# Interface mutations in a minibinder against a VOC domain-containing protein

The starting design was a 70-residue minibinder that laid its second and third helices against a VOC domain-containing protein, of which the sequence below may be one domain. All structures and binding outcomes described here were predicted by computation, and none came from an experiment.

Target sequence: MRITHTSVFVDDQQQALLFYTGKLGFMVKHDLHTGSGRRLTLVSPQAPEGVELELAPSEHPAVGPFRAALVADGIPFMSFAVRDVQAEYERLVARGVRFVQPPTTTGTTTTAVLDDTCGNLIRIEGGGPA

Starting design: SFEAYLSEDSGEPERIFRRLFRNTVRHFRAEGLSDEEILDEVAFNLPGWGYDAADAPAFKRFLDLVDKYQ

Backbone model:
């Protein structure tokens, strides 16, 4: 058994697509338009055969309250690995990405938390250079 | 290098990357981004993809070919 994809719930799939590709550097793997909706999945170009990130519609009535509770408590929905959190933070801030937590180091791990503009907080994590 | 990813005779990993990049470029174009604006997004993301500034010209050439790949 293995994870094939995981979902992040977003209010506007197209706006989320532009954020996750343009700002976060994901690429579109599948974009399937069906009679029941749009199935939209992304991958990291560094792991093109890896776990797919689905940008899922937020239509279920439990999604809105759940996301709002996590955001109110500053709890990230998901974490992504980056090579250098400080460098990624500086790059993203220069392009207008809002951070609710700047780079913070605990032990050998550095984290930061951004607003994905789609109703979620996202942690980025990793180590800095050397 | 990214030059290897532009070859029609390239291997499976290169074909997968080209498909991913083509799909993403098509979305940017559908949103009304010019090729110059798309190249700005590419240049912004090169470090996160594990590429450097020396790879940027190959991405420019790929934009001219994006509709020729299946």
């Amino acid at each position: 058994m293995r994870i094939t994809h995981t979902s992040v719930f977003v209010d506007d799939q197209q706006q989320a697509l532009l954020f996750y590709t343009g700002k976060l550097g994901f690429m579109v793997k599948h974009d399937l338009h069906t009679g029941s909706g749009r199935r939209l999945t992304l991958v990291s170009p560094q792991a093109p055969e890896g776990v797919e990130l689905e940008l899922a519609p937020s239509e279920h009535p439990a999604v809105g309250p759940f996301r709002a509770a996590l955001v109110a408590d500053g709890i990230p929905f998901m974490s992504f690995a980056v090579r250098d959190v400080q460098a990624e933070y500086e790059r993203l801030v220069a392009r207008g990405v809002r951070f609710v937590q700047p780079p913070t180091t605990t032990g050998t791990t550095t984290t930061a938390v951004l607003d994905d503009t789609c109703g979620n907080l996202i942690r980025i994590e990793g180590g800095g250079p050397a | 290098s990214f030059e290897a990813y532009l070859s029609e005779d390239s291997g499976e990993p290169e074909r997968i990357f080209r498909r991913l990049f083509r799909n993403t470029v098509r979305h940017f174009r559908a949103e009304g981004l010019s090729d110059e604006e798309i190249l700005d997004e590419v240049a912004f993301n090169l470090p996160g993809w594990g590429y450097d500034a020396a790879d940027a010209p190959a991405f420019k050439r790929f934009l001219d070919l994006v509709d020729k790949y299946q």

Binder helix 2 ran along a target strand and an adjacent helix. Its Phe17, Leu20 and Phe21 gathered around target Met27, its Asn23 and Thr24 hydrogen-bonded to the backbone of target Val28, and its His27, Phe28 and Glu31 met the target helix spanning Gln14 to Gly22. From helix 3, Trp49 joined the cluster at target Met27, Asn45 bonded to target backbone, and Glu41 and Phe44 reached target Arg95.

Each step mutated the binder and was compared with the parent, the best design up to that point. Only a superior variant replaced the parent.

## Step 1: phenylalanine 17 to valine, asparagine 23 to glutamine

The Val17/Gln23 variant was far inferior by the score and could not be placed reliably on the target. In the parent, Phe17 covered target Met27 and Pro45, and Asn23 bonded to the backbone of target Val28. Valine may have been too small or glutamine too long, but their effects were not separated.

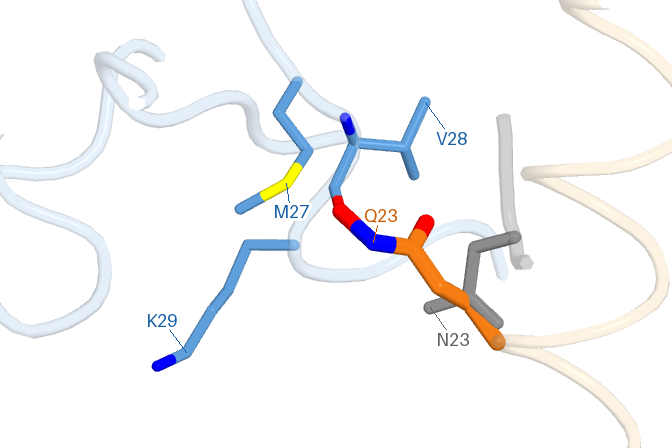
Asparagine 23 to glutamine, with the old side chain in gray, the new in orange, and target Met27, Val28 and Lys29 in blue. Dashes in these pictures mark polar contacts in a single prediction; the text follows the consensus of the predictions, so the two can differ.

## Step 2: histidine 27 to asparagine, phenylalanine 28 to methionine

Asn27 and Met28 left predicted binding essentially unchanged and were not kept. Asn27 still touched target Leu17 but traded histidine's contacts with Val28 and Asp31 for a hydrogen bond to Arg38. Met28 kept target Thr21 and lost Leu18 and Gly22. New polar contacts, including a salt bridge from binder Glu41 to target Lys23, may have offset the lost packing.

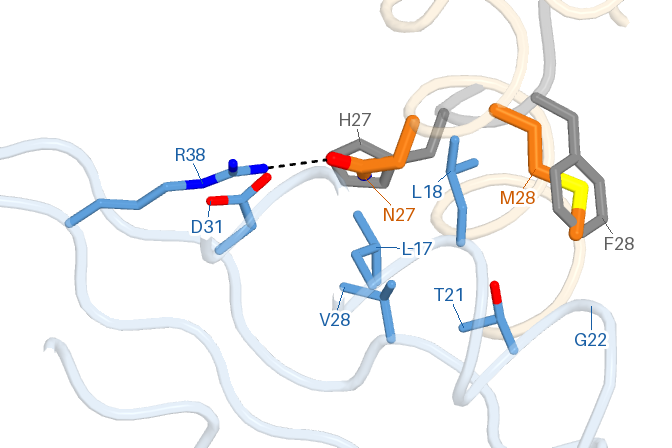
Histidine 27 to asparagine and phenylalanine 28 to methionine, with target Leu17, Thr21, Asp31 and Arg38.

## Step 3: asparagine 23 to glycine, glycine 50 to arginine

With Gly23 and Arg50, predicted binding was much weaker, and no dependable binding mode emerged. Glycine removed the side chain at target Val28 and tends to destabilize helices. Arginine added bulk to a binder loop that had only grazed target Gln46 and Arg83. Either could have been responsible.

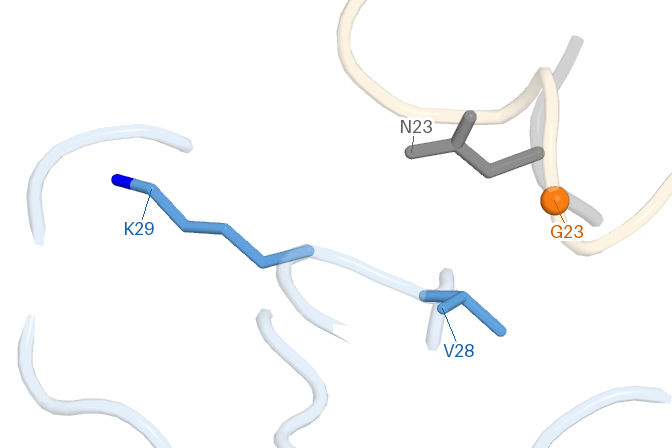
Asparagine 23 to glycine, overlaid on the parent's pose, with target Val28 and Lys29.

## Step 4: leucine 20 to phenylalanine

Phe20 was inferior by the score, and the variant's placement was uncertain. Leu20 had nestled among target Met27, Lys29, Val43 and Pro48, a site that may suit a branched aliphatic side chain better than a larger, rigid ring.

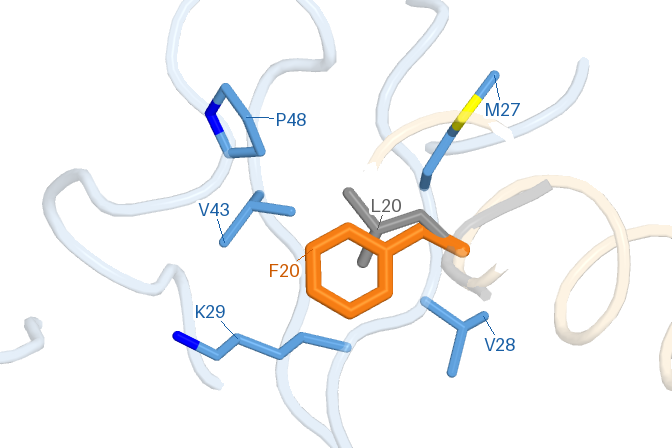
Leucine 20 to phenylalanine, with target Met27, Lys29, Val43 and Pro48.

## Step 5: phenylalanine 28 to tyrosine

Tyr28 was superior by the score and was carried forward. The ring still lay against target Leu18 and Thr21, and the residue now hydrogen-bonded to Thr21 and the backbone of Gly22. The hydroxyl probably helped by finding polar partners at the edge of this patch. Binder Asp40 also gained a salt bridge to target Arg95.

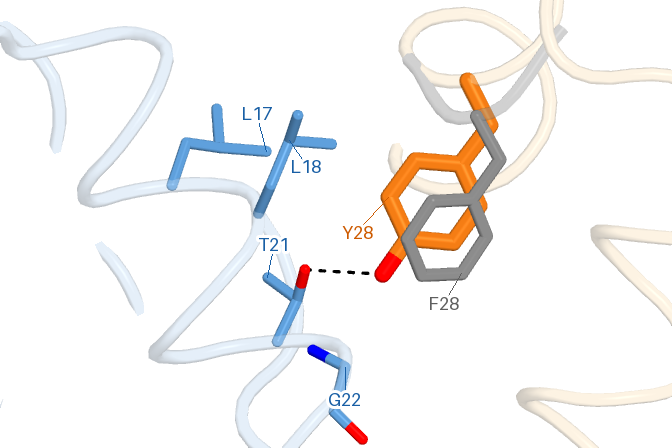
Phenylalanine 28 to tyrosine, with target Leu18, Thr21 and Gly22.

## Step 6: phenylalanine 17 to tryptophan, tyrosine 28 to tryptophan

The two tryptophans gave stronger predicted binding, and this variant became the parent. Trp17 covered target Met27 and Pro45 as phenylalanine had. Trp28 kept the packing and hydrogen bond at target Thr21 but gave up Leu18 and Gly22. The contacts did not readily explain the gain, and neither mutation could be credited alone.

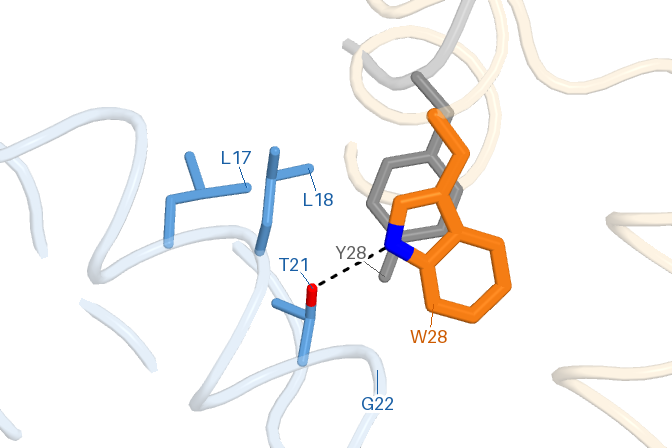
Tyrosine 28 to tryptophan, with target Leu18, Thr21 and Gly22.

## Step 7: asparagine 23 to histidine

Predicted binding was weaker with His23. Asparagine had rested on target Val28 and bonded to its backbone, whereas histidine only brushed Val28 and Lys29. The short amide apparently met the strand in a geometry that the ring could not reproduce.

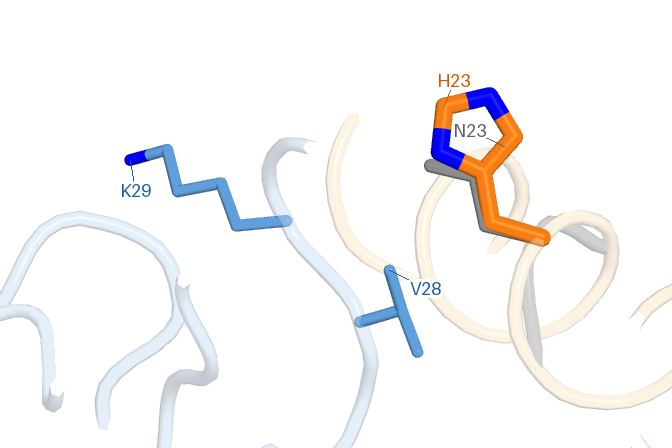
Asparagine 23 to histidine, with target Val28 and Lys29.

## Step 8: tryptophan 17 to tyrosine, glutamate 41 to aspartate

By the score, the Tyr17/Asp41 variant was inferior. Tyr17 stayed on target Met27 and Pro45, and Asp41 preserved the salt bridge to target Arg95. Both side chains were smaller, but their unchanged partners left the loss unexplained.

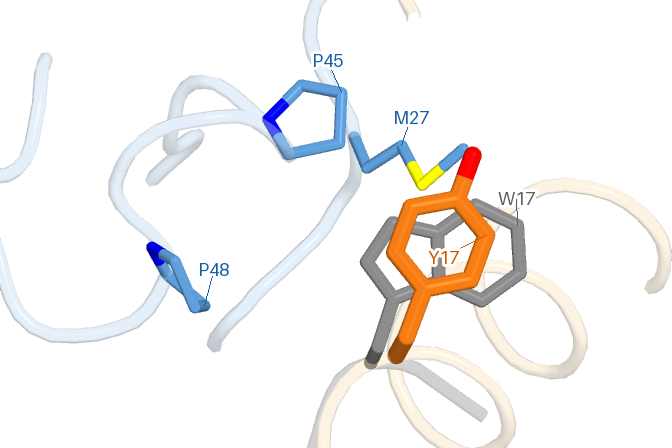
Tryptophan 17 to tyrosine, with target Met27, Pro45 and Pro48.

## Step 9: threonine 24 to tyrosine, glycine 48 to tyrosine

The two tyrosines made predicted binding far weaker, and the complex could not be modelled with confidence. Thr24 had sat against target Thr21 while bonding to the Val28 backbone, and the backbone of binder Gly48 had bonded to target Gln46. One or both sites probably lacked room for a ring.

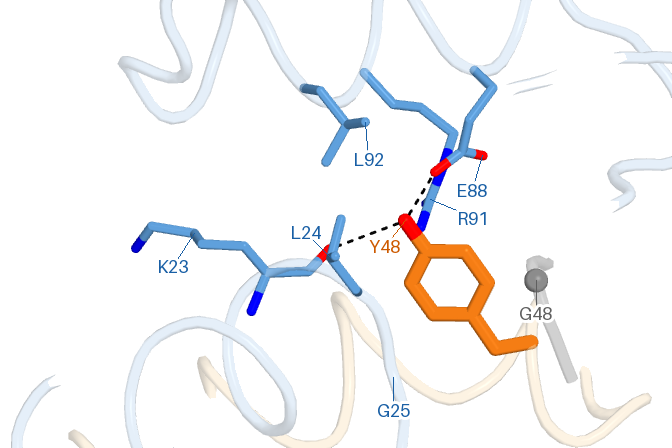
Glycine 48 to tyrosine, with target Lys23, Leu24, Gly25 and Arg91.

## Step 10: tryptophan 28 to glutamine

Gln28 proved inferior by the score. It kept a hydrogen bond to target Thr21 but lost the packing, suggesting that a polar group alone could not replace the ring. Although some packing appeared elsewhere, binder Asn23 lost its bond to target Val28, and binder Glu41 its salt bridge to target Arg95.

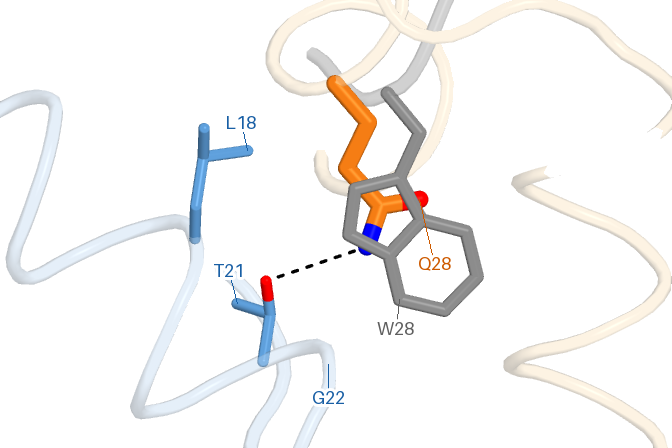
Tryptophan 28 to glutamine, with target Leu18, Thr21 and Gly22.

## Step 11: histidine 27 to tyrosine, phenylalanine 44 to leucine

Much weaker predicted binding followed from Tyr27 and Leu44. Tyr27 reproduced histidine's contacts with target Leu17, Val28 and Asp31. Phe44 had spread across target Lys23, Arg91, Leu92 and Arg95, whereas leucine packed only against Arg95, keeping the backbone bond to Arg91. Binder Asp40 also lost its salt bridge. The contacts pointed to position 44, although that mutation was not tested alone.

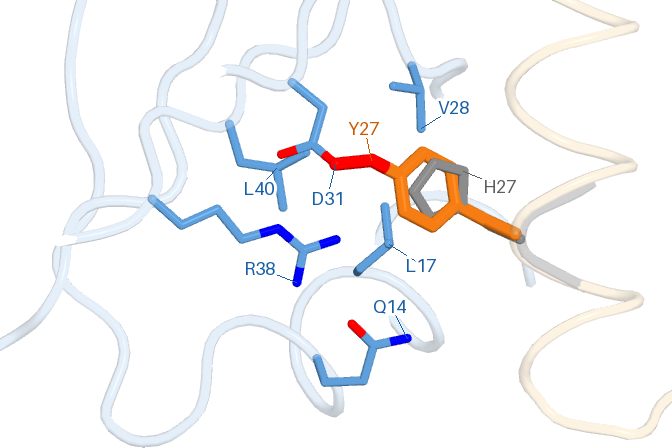
Histidine 27 to tyrosine, with target Leu17, Val28 and Asp31.

## Step 12: glutamate 31 to arginine, aspartate 40 to histidine

The Arg31/His40 variant was inferior by the score. Arg31 remained on target Leu18 but lost glutamate's packing and hydrogen bond at Gln14. His40 made no lasting contact where aspartate had paired with target Arg95, and the backbone of binder Phe44 released target Arg91. Any of these losses could have contributed.

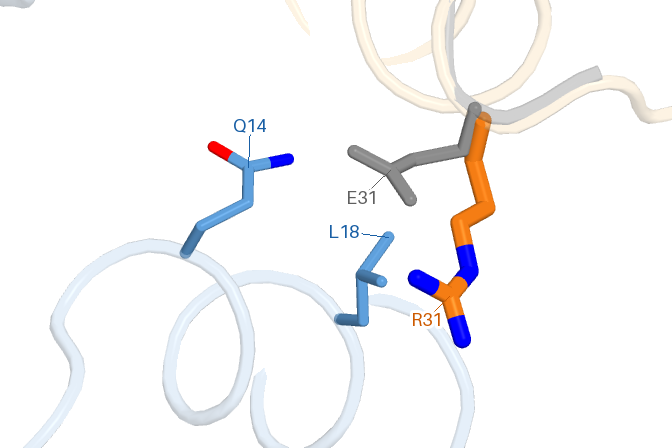
Glutamate 31 to arginine, with target Gln14 and Leu18.

## Step 13: leucine 20 to phenylalanine

Introduced into the parent carrying Trp17 and Trp28, Phe20 was far inferior by the score. The ring touched target Met27, Lys29, Val43 and Pro48 just as leucine had, so the contacts did not account for the drop. A poorer steric fit would be consistent with both this step and step 4.

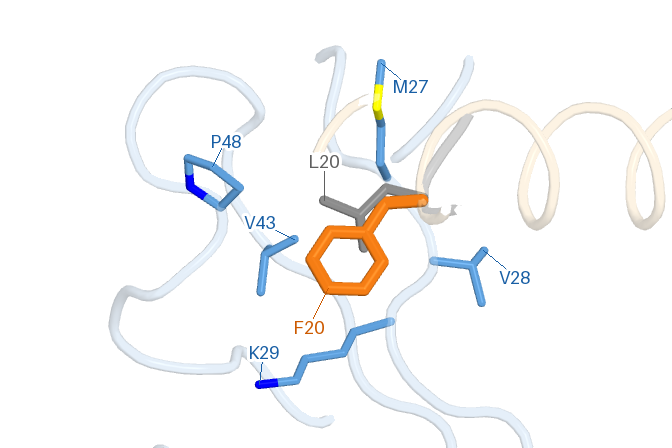
Leucine 20 to phenylalanine, among target Met27, Lys29, Val43 and Pro48.

## Step 14: asparagine 45 to lysine, tryptophan 49 to isoleucine

Predicted binding became much weaker with Lys45 and Ile49, and the binder had no well-defined placement. Asn45 had bonded to the backbone of target Gly22 and Gly25, while Trp49 had bonded to that of Gly25 and covered Met27 and Pro45. Isoleucine's side chain cannot donate a hydrogen bond, and lysine may have been too long to substitute for the amide.

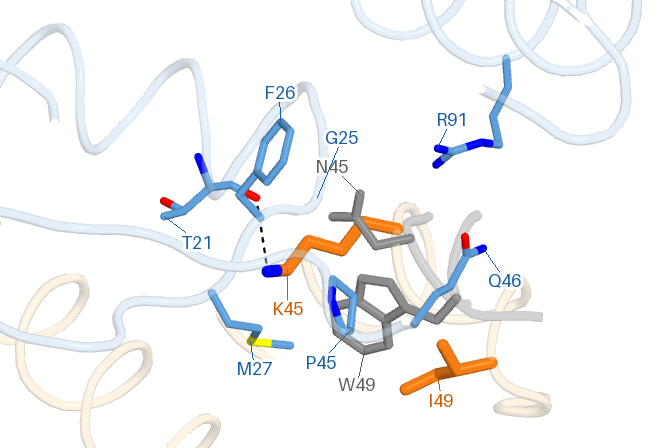
Asparagine 45 to lysine and tryptophan 49 to isoleucine, with target Gly25, Met27 and Pro45.

## Step 15: tryptophan 17 to phenylalanine, glutamate 41 to phenylalanine

The two phenylalanines were together superior by the score, and both entered the parent. The restored Phe17 kept target Met27 and Pro45. Phe41 exchanged a salt bridge with target Arg95 for packing against Gly22, where the absence of a side chain may let a ring approach closely. Binder Leu33 also reached target Leu18. The new packing plausibly helped, but neither mutation was isolated.

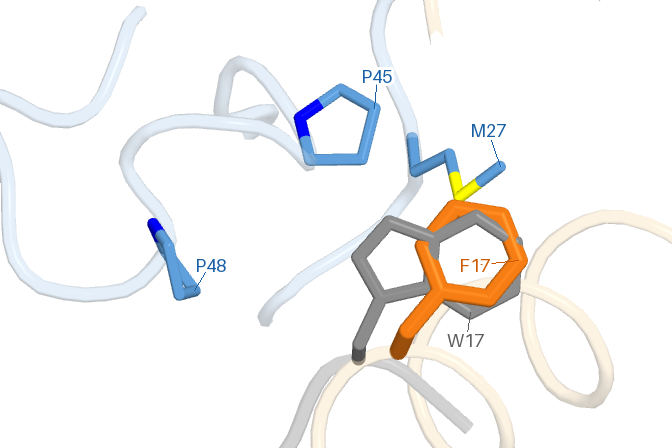
Tryptophan 17 to phenylalanine, with target Met27, Pro45 and Pro48.

## Step 16: glutamate 31 to arginine, leucine 33 to phenylalanine

Arg31 with Phe33 gave weaker predicted binding. In the binder loop, Phe33 touched target Leu18 as leucine had, while Arg31 kept Leu18 and again lost Gln14. Together with step 12, this suggested that arginine suited the position poorly, though it was never introduced alone.

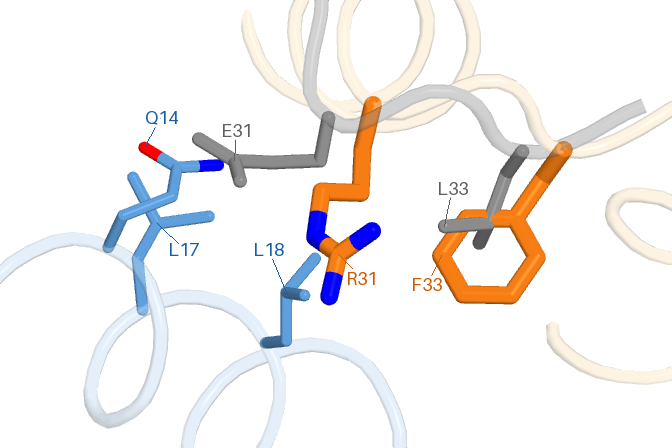
Glutamate 31 to arginine and leucine 33 to phenylalanine, with target Gln14, Leu17 and Leu18.

## Step 17: phenylalanine 21 to isoleucine

By the score, Ile21 was inferior. It still touched target Met27, but binder Asn23 lost its bond to the backbone of target Val28. The smaller, β-branched side chain may have altered how helix 2 sat on the strand.

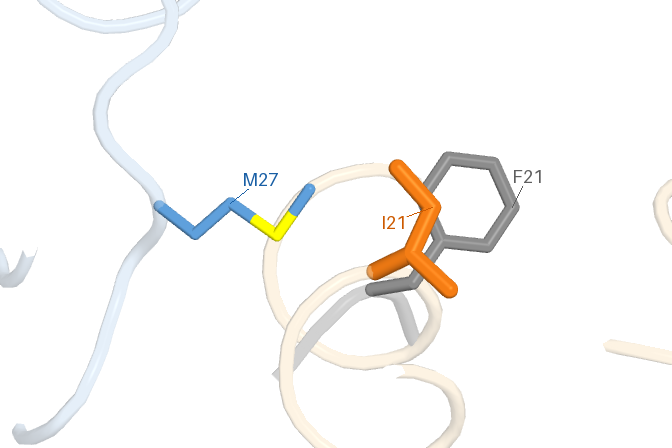
Phenylalanine 21 to isoleucine, with target Met27.

## Step 18: phenylalanine 17 to leucine, proline 47 to glutamate

The Leu17/Glu47 variant showed far weaker predicted binding. Leu17 retained target Pro45 but no longer reached Met27. Glu47 gained packing and a salt bridge with target Arg91, where the parent's proline had no persistent contact, and binder Asn45 shifted a bond from target Gly22 to Thr21. Reduced cover of Met27, or removal of the rigid proline, may have outweighed the new ion pair.

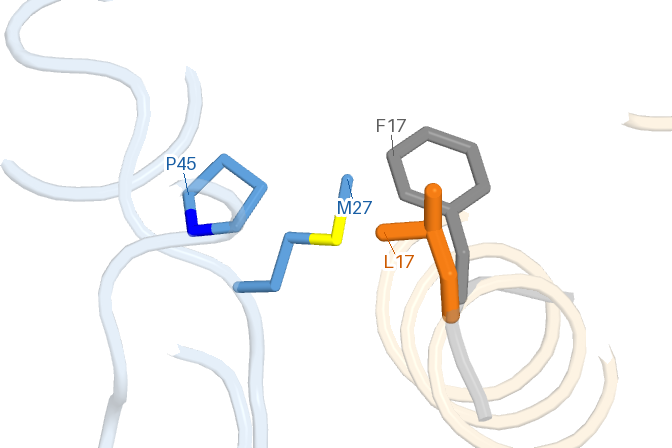
Phenylalanine 17 to leucine, with target Met27 and Pro45.

## Step 19: glutamate 31 to alanine

Ala31 was about level with the parent by the score and was not adopted. It still packed against target Gln14 and Leu18, so glutamate's hydrogen bond to Gln14 appeared to contribute little. Loss of that bond was therefore unlikely to explain the arginine variants.

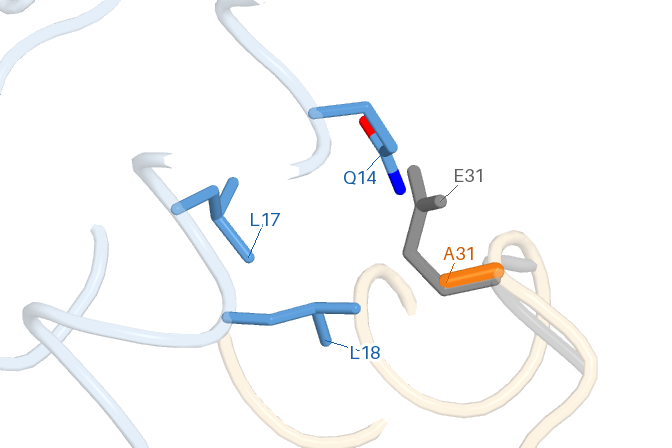
Glutamate 31 to alanine, with target Gln14, Leu17 and Leu18.

## The final design and the target's preferences

The best design came from step 15 and was far superior to the start by the score. It carried two net mutations, phenylalanine 28 to tryptophan and glutamate 41 to phenylalanine.

Final design: SFEAYLSEDSGEPERIFRRLFRNTVRHWRAEGLSDEEILDFVAFNLPGWGYDAADAPAFKRFLDLVDKYQ

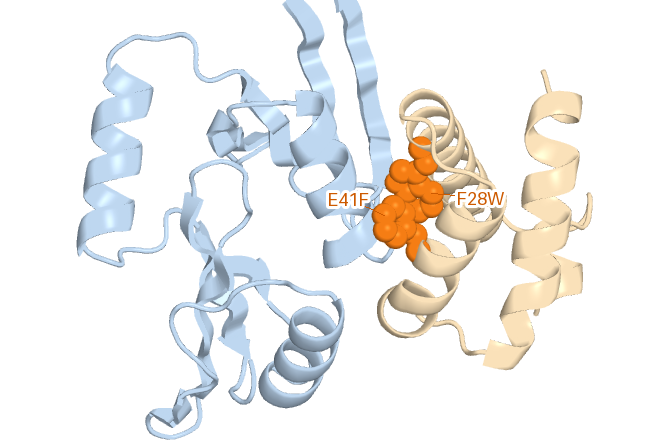
The final complex, with the target in pale blue, the binder in pale orange, and side chains that differ from the start as orange spheres.

The predictions favored a hydrophobic cluster around target Met27, built from phenylalanine or tryptophan at binder position 17, leucine at 20, phenylalanine at 21 and tryptophan at 49. Beside it, the compact polar residues Asn23, Thr24 and Asn45 bonded to the target's backbone. At binder position 28, the preference was for an aromatic side chain able to hydrogen-bond to target Thr21. On helix 3, the favored arrangement placed Phe41 over target Gly22, Phe44 across target Lys23, Arg91, Leu92 and Arg95, and Asp40 opposite target Arg95. Binder position 31 tolerated alanine, and position 27 tolerated asparagine alongside Met28.

The predictions disfavored phenylalanine at binder position 20, isoleucine at 21, histidine at 23 and glutamine at 28. With less certainty, because these mutations came in pairs, they also argued against smaller aliphatic residues at 17, 44 and 49, bulky rings at 24 and 48, lysine at 45 and arginine at 31.